# A minibinder against a cnidarian restricted protein from Clytia hemisphaerica

Target: MPDYARAIIHFSKSDMAVAISNASTKKEKDYRYAVVGVMTLPALFREDPKHYYGIDNTLTPRISHANPDIFDEQEFFIHLDGITIGKSRDPLTALTLMYSCYYVFNLVYPKELQSSLEFIQRFLVKIGDGSKPSGKLITAIT

Starting binder: DKRYYNLLRLASIFNPKGELERYKDFLEVFEKLKEIYEKRGKGMEKKLKLVEEFIKFLKKEIKKAQ

Computed backbone of the complex, before any changes:
């Protein structure tokens, strides 16, 4: 079964692992885990993060970050069409805002991010099947 | 409309804020985007319409959730 921690965060780089282990609180550790997950999600599918990260060619939705130290006082920005459309200190909120652009504007998934974006899309189905089959029950009642 | 509920379901899983707070966050972002698309005008007509539809949906849901 997929695990949310494994699905979002799977990394082997020693620098990232050390930064997570150096967190002084569980809250800080969870935050650093989420940052690594967002930064490395395309790598899980052998996709290059440059296609959803950065400020170049923002015709497709992009995320960027302000602080060169990715784990400290970080703020994430979301971009589309040369516009900074939002910001968040929470990397998962930033990912959600970036992804929402595909839904609202009916954007086609670029081939370079196909697996990453499909993974985000399917996250809902896997969570819905976890502990309760409520979707199937609701369908049967209606 | 079903597309928008699927997006809100996804948002609730990744970011388990209160429902009203989440709707207001989206509204702030997309109202800013609407203003910029209006200023650009030509070439943005389709995106502007889609943004306006989503803003109308969000305002309706915020009013319900009061």
């Amino acid at each position: 079964m997929p695990d949310y921690a494994r699905a979002i965060i799977h990394f082997s780089k020693s620098d990232m692992a050390v930064a997570i282990s150096n967190a002084s609180t569980k809250k800080e550790k969870d935050y650093r885990y989420a940052v690594v997950g967002v930064m490395t999600l395309p790598a899980l599918f052998r996709e290059d993060p440059k296609h959803y990260y950065g400020i170049d060619n923002t015709l497709t939705p992009r995320i960027s970050h302000a602080n060169p130290d990715i784990f400290d006082e970080q703020e994430f920005f979301i971009h589309l069409d040369g516009i900074t459309i939002g910001k968040s200190r929470d990397p998962l909120t930033a990912l959600t805002l970036m992804y929402s652009c595909y839904y609202v504007f009916n954007l086609v998934y670029p081939k370079e991010l196909q697996s990453s974006l499909e993974f985000i899309q399917r996250f809902l189905v896997k969570i819905g099947d976890g502990s309760k089959p409520s979707g199937k029950l609701i369908t049967a009642i209606t | 409309d079903k597309r928008y509920y699927n997006l809100l379901r996804l948002a609730s899983i990744f970011n388990p804020k209160g429902e009203l707070e989440r709707y207001k966050d989206f509204l702030e972002v997309f109202e800013k985007l609407k203003e910029i698309y209006e200023k650009r005008g030509k070439g943005m007509e389709k995106k502007l319409k889609l943004v306006e539809e989503f803003i109308k949906f969000l305002k309706k849901e915020i009013k319900k959730a009061q």

The site centers on a target helix carrying L97, S100, Y103, V104 and F105. On one side lie D81 and a strand with I83 and I85; on the other, L124 and I127. The binder covers it with three helices and its N-terminal loop.

All structures and effects on binding here are computed, not measured. Each mutant is compared with the reference, the best design so far.

## The target's central helix

The first mutant changes N to W at position 6, in helix 1, where the asparagine rests on target Y103. It is predicted to leave binding about the same. The binder shifts, bringing W6 against target F11, Y33, V36 and L44, so this says little about tryptophan at the original site.

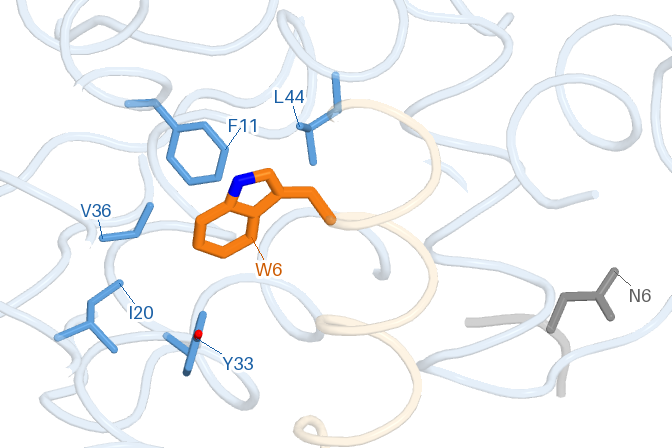
N to W at position 6 near target F11, Y33, V36 and L44, with the old binder overlaid on the new pose (old side chain gray, new orange, target blue). Here and below, any dashes link polar atoms that lie close in one sampled model; only those that persist from model to model count as bonds in the text.

Next, N to H at position 6 is paired with F to Y at position 54, in helix 3. The old residues touch target Y103 and V104, respectively. The result is a large predicted loss, with no reliable placement of the binder. A hydroxyl may suit the nonpolar V104 contact poorly, but either mutation could be responsible.

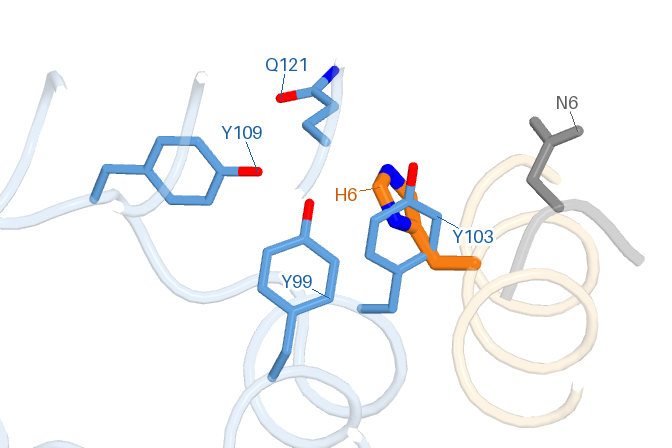
N to H at position 6, overlaid on the earlier pose, with target Y99 and Y103.

In helix 2, F26 lies against target L97 and S100. Changing F to H at position 26 is predicted to improve binding, and this mutant becomes the reference. In a shifted pose, H26 keeps the L97 contact and hydrogen-bonds to S100, which binder F30 now also touches. Histidine probably suits this mixed surface by offering a flat ring for the leucine and a polar partner for the serine.

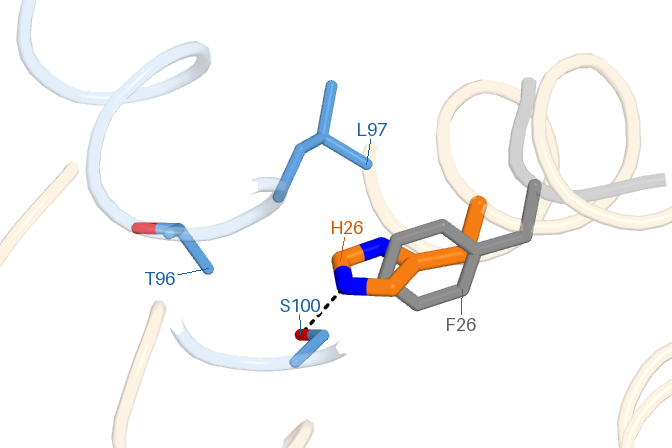
F to H at position 26, with target T96, L97 and S100.

F to M at position 54 replaces the ring on target V104 with a flexible chain. This is predicted to be severely damaging. Methionine still reaches V104, though the pose moves, so the contacts alone don't explain the loss. Phenylalanine's rigid shape may help seat helix 3.

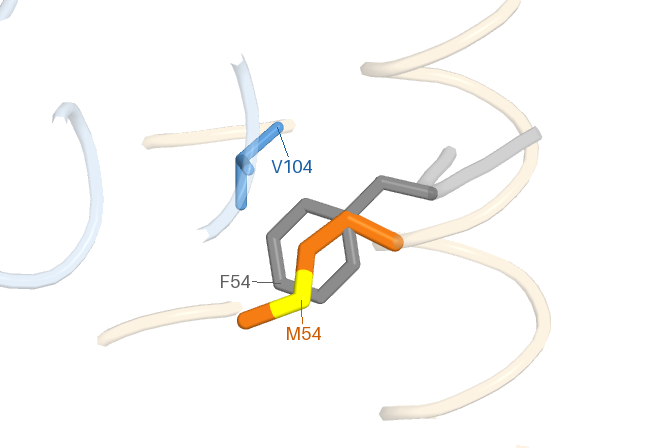
F to M at position 54, with target V104.

Binder R3, in the N-terminal loop, leans on target Y103, shares a backbone hydrogen bond with it and also bonds to N106. R to H at position 3 brings no clear predicted change. The pose shifts and H3 finds no lasting contact, suggesting that the arginine's interactions are dispensable.

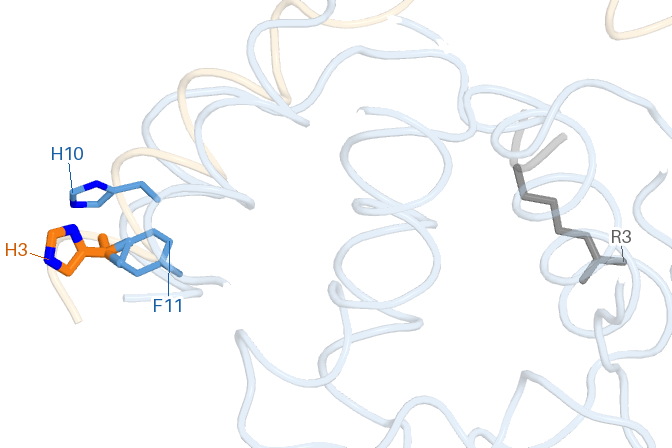
R to H at position 3 near target H10 and F11, with the old binder overlaid on the new pose.

## The D81–I85 edge and the neighboring helix

K to E at position 32 reverses the charge of a helix 2 residue touching target I85. It is predicted to impair binding. E32 loses steady contact as the binder shifts, and binder V29 meets target G86. Lysine's long hydrocarbon stem probably covers isoleucine better than a shorter, acidic side chain can.

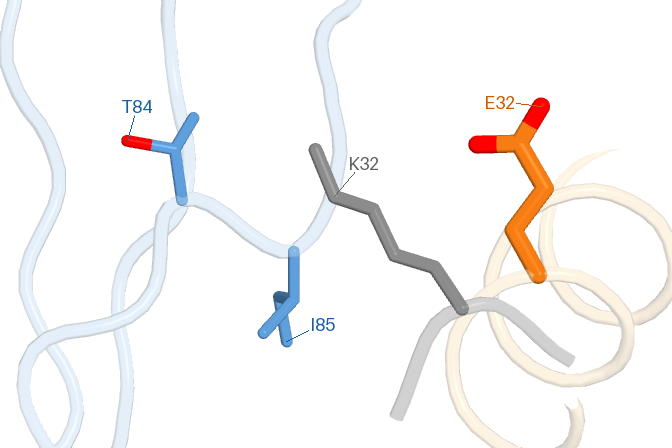
K to E at position 32, with target T84 and I85.

Further along helix 2, Y37 hydrogen-bonds to target D81 and sits against F105. Y to F at position 37 gives a large predicted loss. The ring still meets F105, and binder L10 even gains target T96 and I120, but the D81 bond is gone. Since only a hydroxyl is removed, that bond likely matters a great deal.

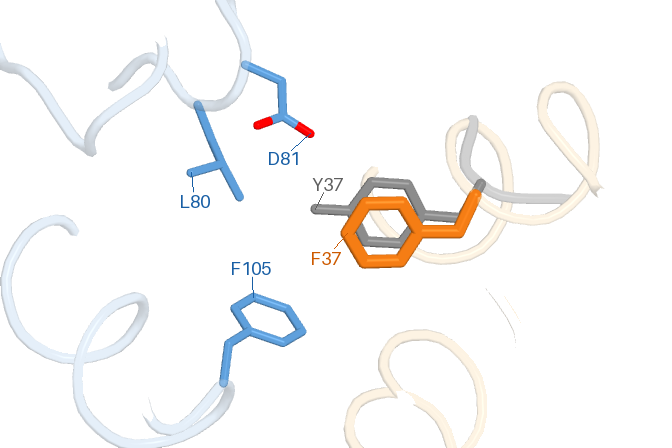
Y to F at position 37, with target L80, D81 and F105.

H to L at position 26 comes together with F to H at position 30. H26 touches target L97 and bonds to S100, while F30 spans S100, C101, V104 and F105. The pair is predicted to impair binding sharply. The pose shifts and both replacements only graze the target. Losing the serine bond and putting a polar ring on a largely hydrophobic patch could each contribute.

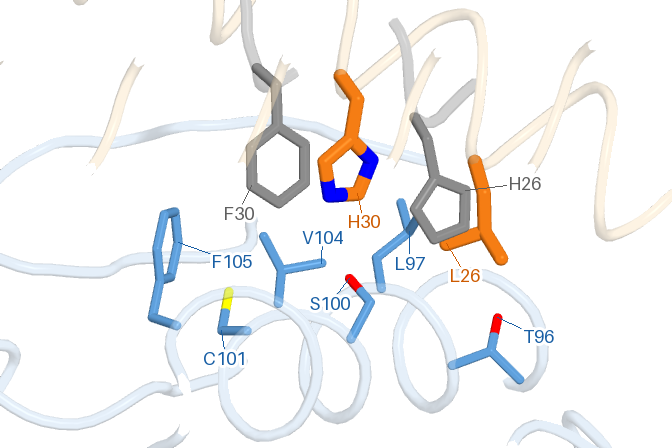
H to L at position 26 and F to H at position 30, with target L97, S100, V104 and F105.

## Around Y103, I127 and F105

R to N at position 3 again replaces the arginine contacting target Y103 and N106. This is predicted to be advantageous, and it is carried into the reference. N3 keeps the backbone hydrogen bond with Y103, while in the shifted pose binder K2 settles on Y103 and V104 and bonds to N106. The benefit may come from this loop rearrangement rather than smaller size alone, since histidine brings no such gain.

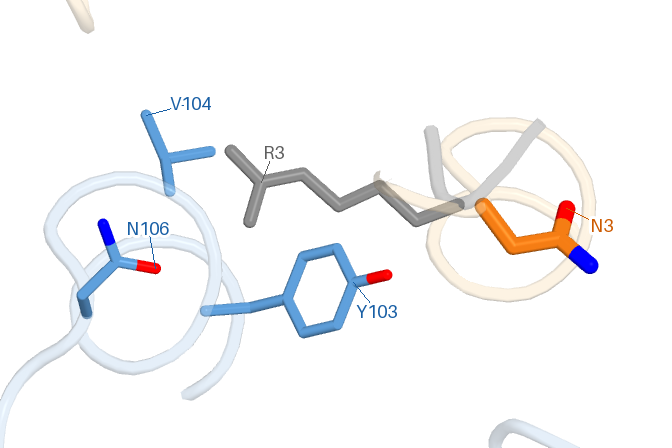
R to N at position 3, with target Y103, V104 and N106.

Another mutant combines R to Y at position 9 with R to M at position 40. R9, in helix 1, has no persistent target contact; R40, in helix 2, bonds to the backbone of target D81. Binding is predicted to weaken. Y9 reaches target I127 and binder L10 gains F123, but M40 loses touch. The missing D81 bond may outweigh the new packing, though neither mutation is tested alone.

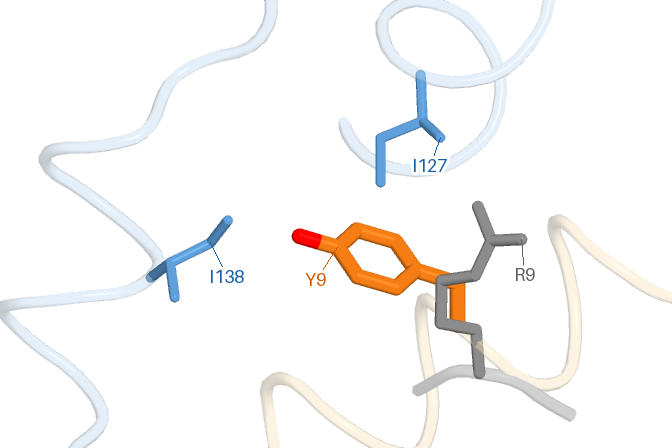
R to Y at position 9, with target I127 and I138.

L to M at position 7 alters a helix 1 residue lying across target Y99, S100 and Y103, and it accompanies R to H at position 9, where the arginine has no regular partner. Together they are predicted to be tolerated. M7 keeps leucine's contacts, as suits a similarly hydrophobic residue, and H9 merely brushes target L124.

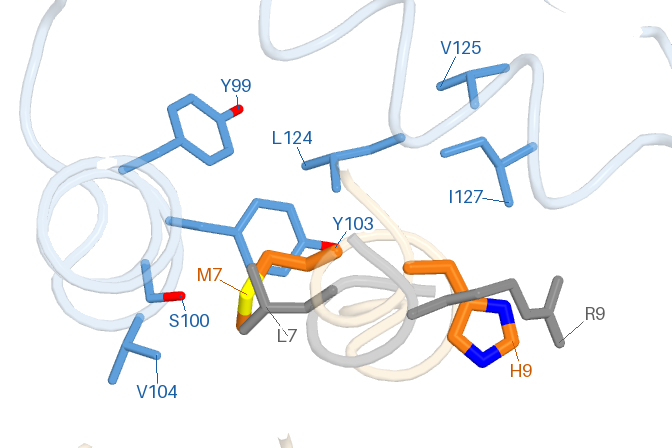
L to M at position 7 and R to H at position 9, with target Y99, S100, Y103 and L124.

In helix 3, K47 forms a salt bridge with target D81 and rests on F105. K to R at position 47 is predicted to be neutral. Arginine preserves both interactions, so either long, positive side chain seems to serve.

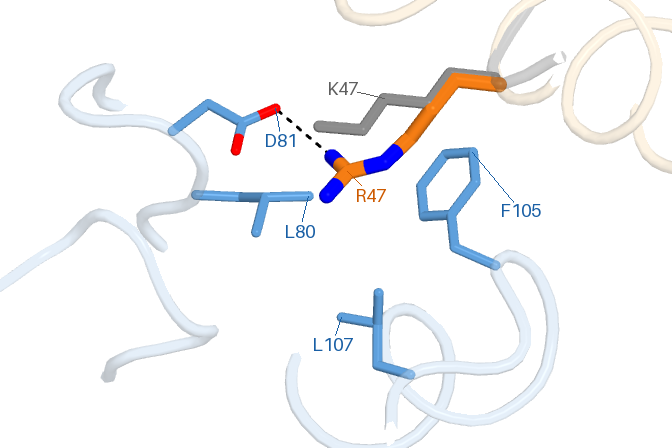
K to R at position 47, with target D81 and F105.

R to A at position 9 trims the unengaged arginine, while Y to H at position 37 replaces the tyrosine contacting target D81 and F105. A predicted loss follows. H37 retains F105 but not the D81 bond. The pose shifts, binder D25 bonds to target S88, and K2 loses its contacts. Histidine may be too short to reach D81, consistent with the phenylalanine result, although the alanine's share is unknown.

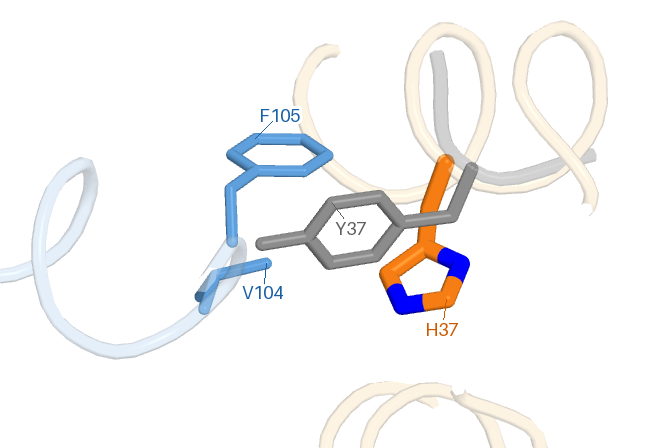
Y to H at position 37 near target V104 and F105, with the old binder overlaid on the new pose.

K to F at position 2 removes the lysine that touches target Y103 and V104 and bonds to N106. It is predicted to be damaging. F2 makes no stable contact, the binder moves, and its R40 loses the bond to target D81. Lysine likely fits because it combines a nonpolar stem with a hydrogen-bonding tip.

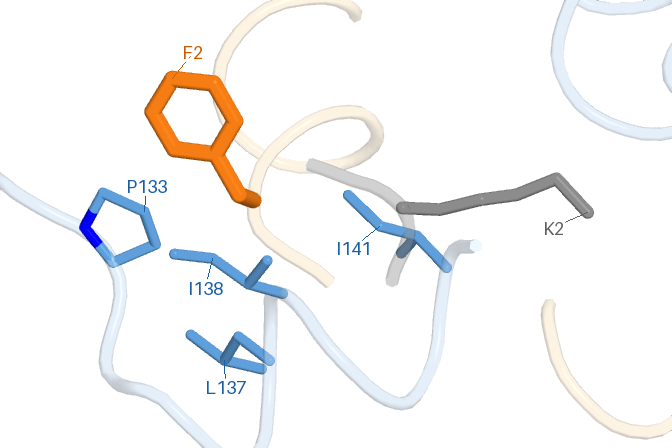
K to F at position 2 near target P133, L137, I138 and I141, with the old binder overlaid on the new pose.

Binder L50, in helix 3, presses against target F105. With L to M at position 50, predicted binding hardly changes. Methionine makes the same contact, suggesting some freedom in hydrophobic shape here.

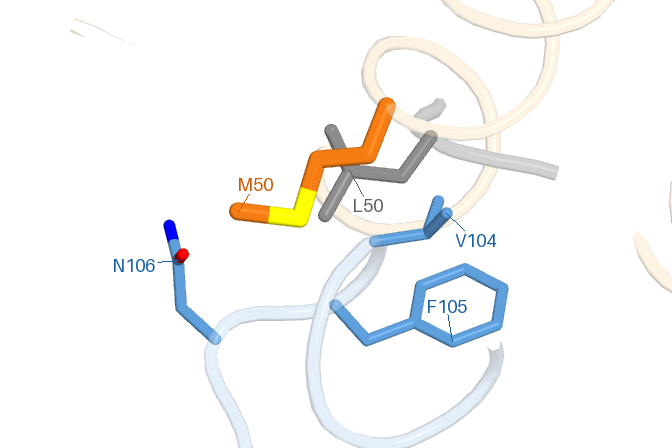
L to M at position 50, with target V104, F105 and N106.

## Helix 1 and the L124 side

F to V at position 14 shrinks a residue touching target L92 and L124. This is predicted to be tolerated. Valine keeps L92 and gives up L124, so the ring's extra reach appears to add little.

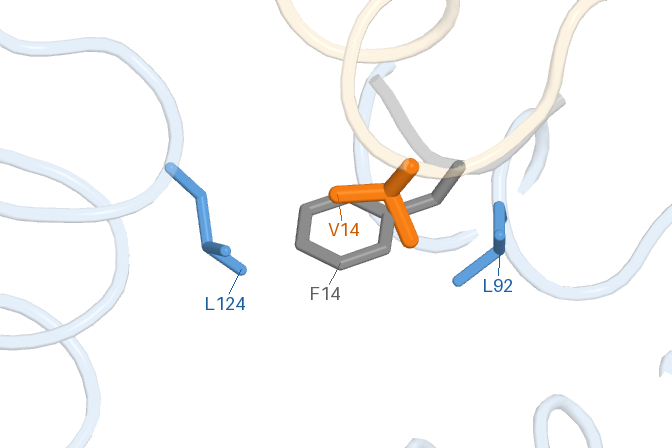
F to V at position 14, with target L92 and L124.

By now, binder N6 only skims target V125 and K126. N to K at position 6 has no appreciable predicted effect. K6 makes similarly faint contact with L124 and V125, as expected of a peripheral position.

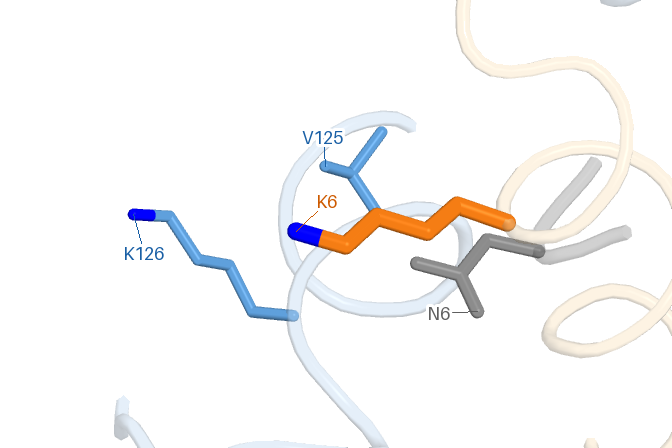
N to K at position 6, with target V125 and K126.

L to F at position 10 is combined with V to A at position 51. L10 touches target T96 and L124, and V51, in helix 3, touches F105. The mutant is predicted to improve binding and becomes the reference. F10 keeps leucine's partners and adds I120 and F123, while A51 still meets F105; binder D25 loses target T93. Fuller packing by the ring is a plausible explanation, but the two mutations cannot be separated.

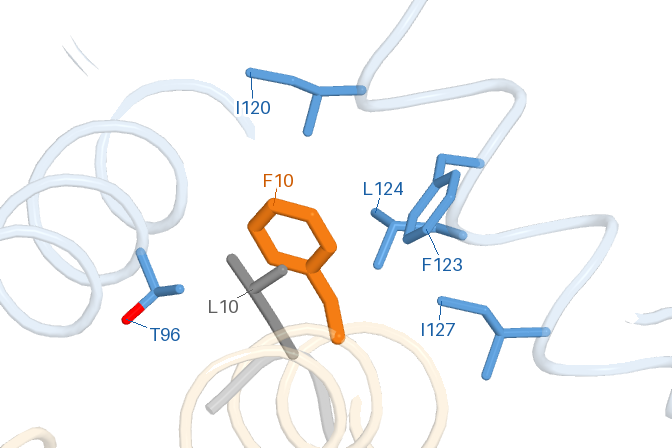
L to F at position 10, with target T96, I120, F123, L124 and I127.

## What the target wants

The best design carries H26, N3, F10 and A51. It has a confidently modelled interface and a large predicted gain over the start.

Final binder: DKNYYNLLRFASIFNPKGELERYKDHLEVFEKLKEIYEKRGKGMEKKLKLAEEFIKFLKKEIKKAQ

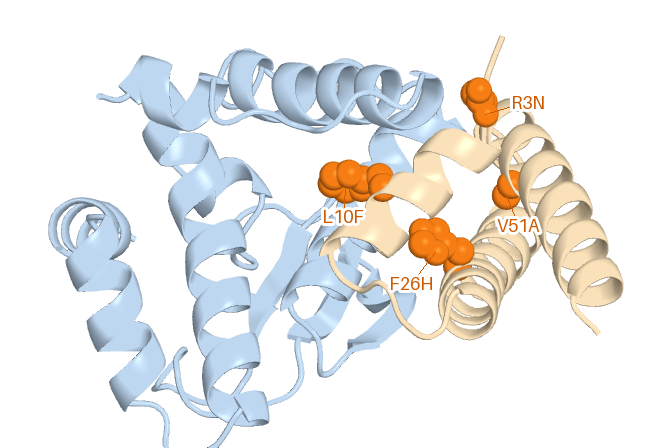
The final complex, with the target pale blue, the binder pale orange and the changed side chains as orange spheres.

The predictions favor a hydrophobic center with well-placed polar partners. Binder F54 covers target V104, F30 spans V104 and F105, and F10, introduced alongside A51, lies against I120, F123 and L124. Position 26 prefers histidine to phenylalanine, pairing ring packing with a bond to target S100.

At target D81, the favored arrangement is tyrosine at binder position 37 and lysine or arginine at 47, with R40 probably helping. Lysine suits position 32, over target I85, and position 2, where it reaches target N106 once position 3 is asparagine. Positions 6, 14 and 50 accept the single mutations tried.

The predictions argue against removing the hydroxyl at 37, putting methionine at 54, glutamate at 32 or phenylalanine at 2, and combining leucine at 26 with histidine at 30. Added hydrophobic contact does not appear to make up for a lost hydrogen bond to target D81.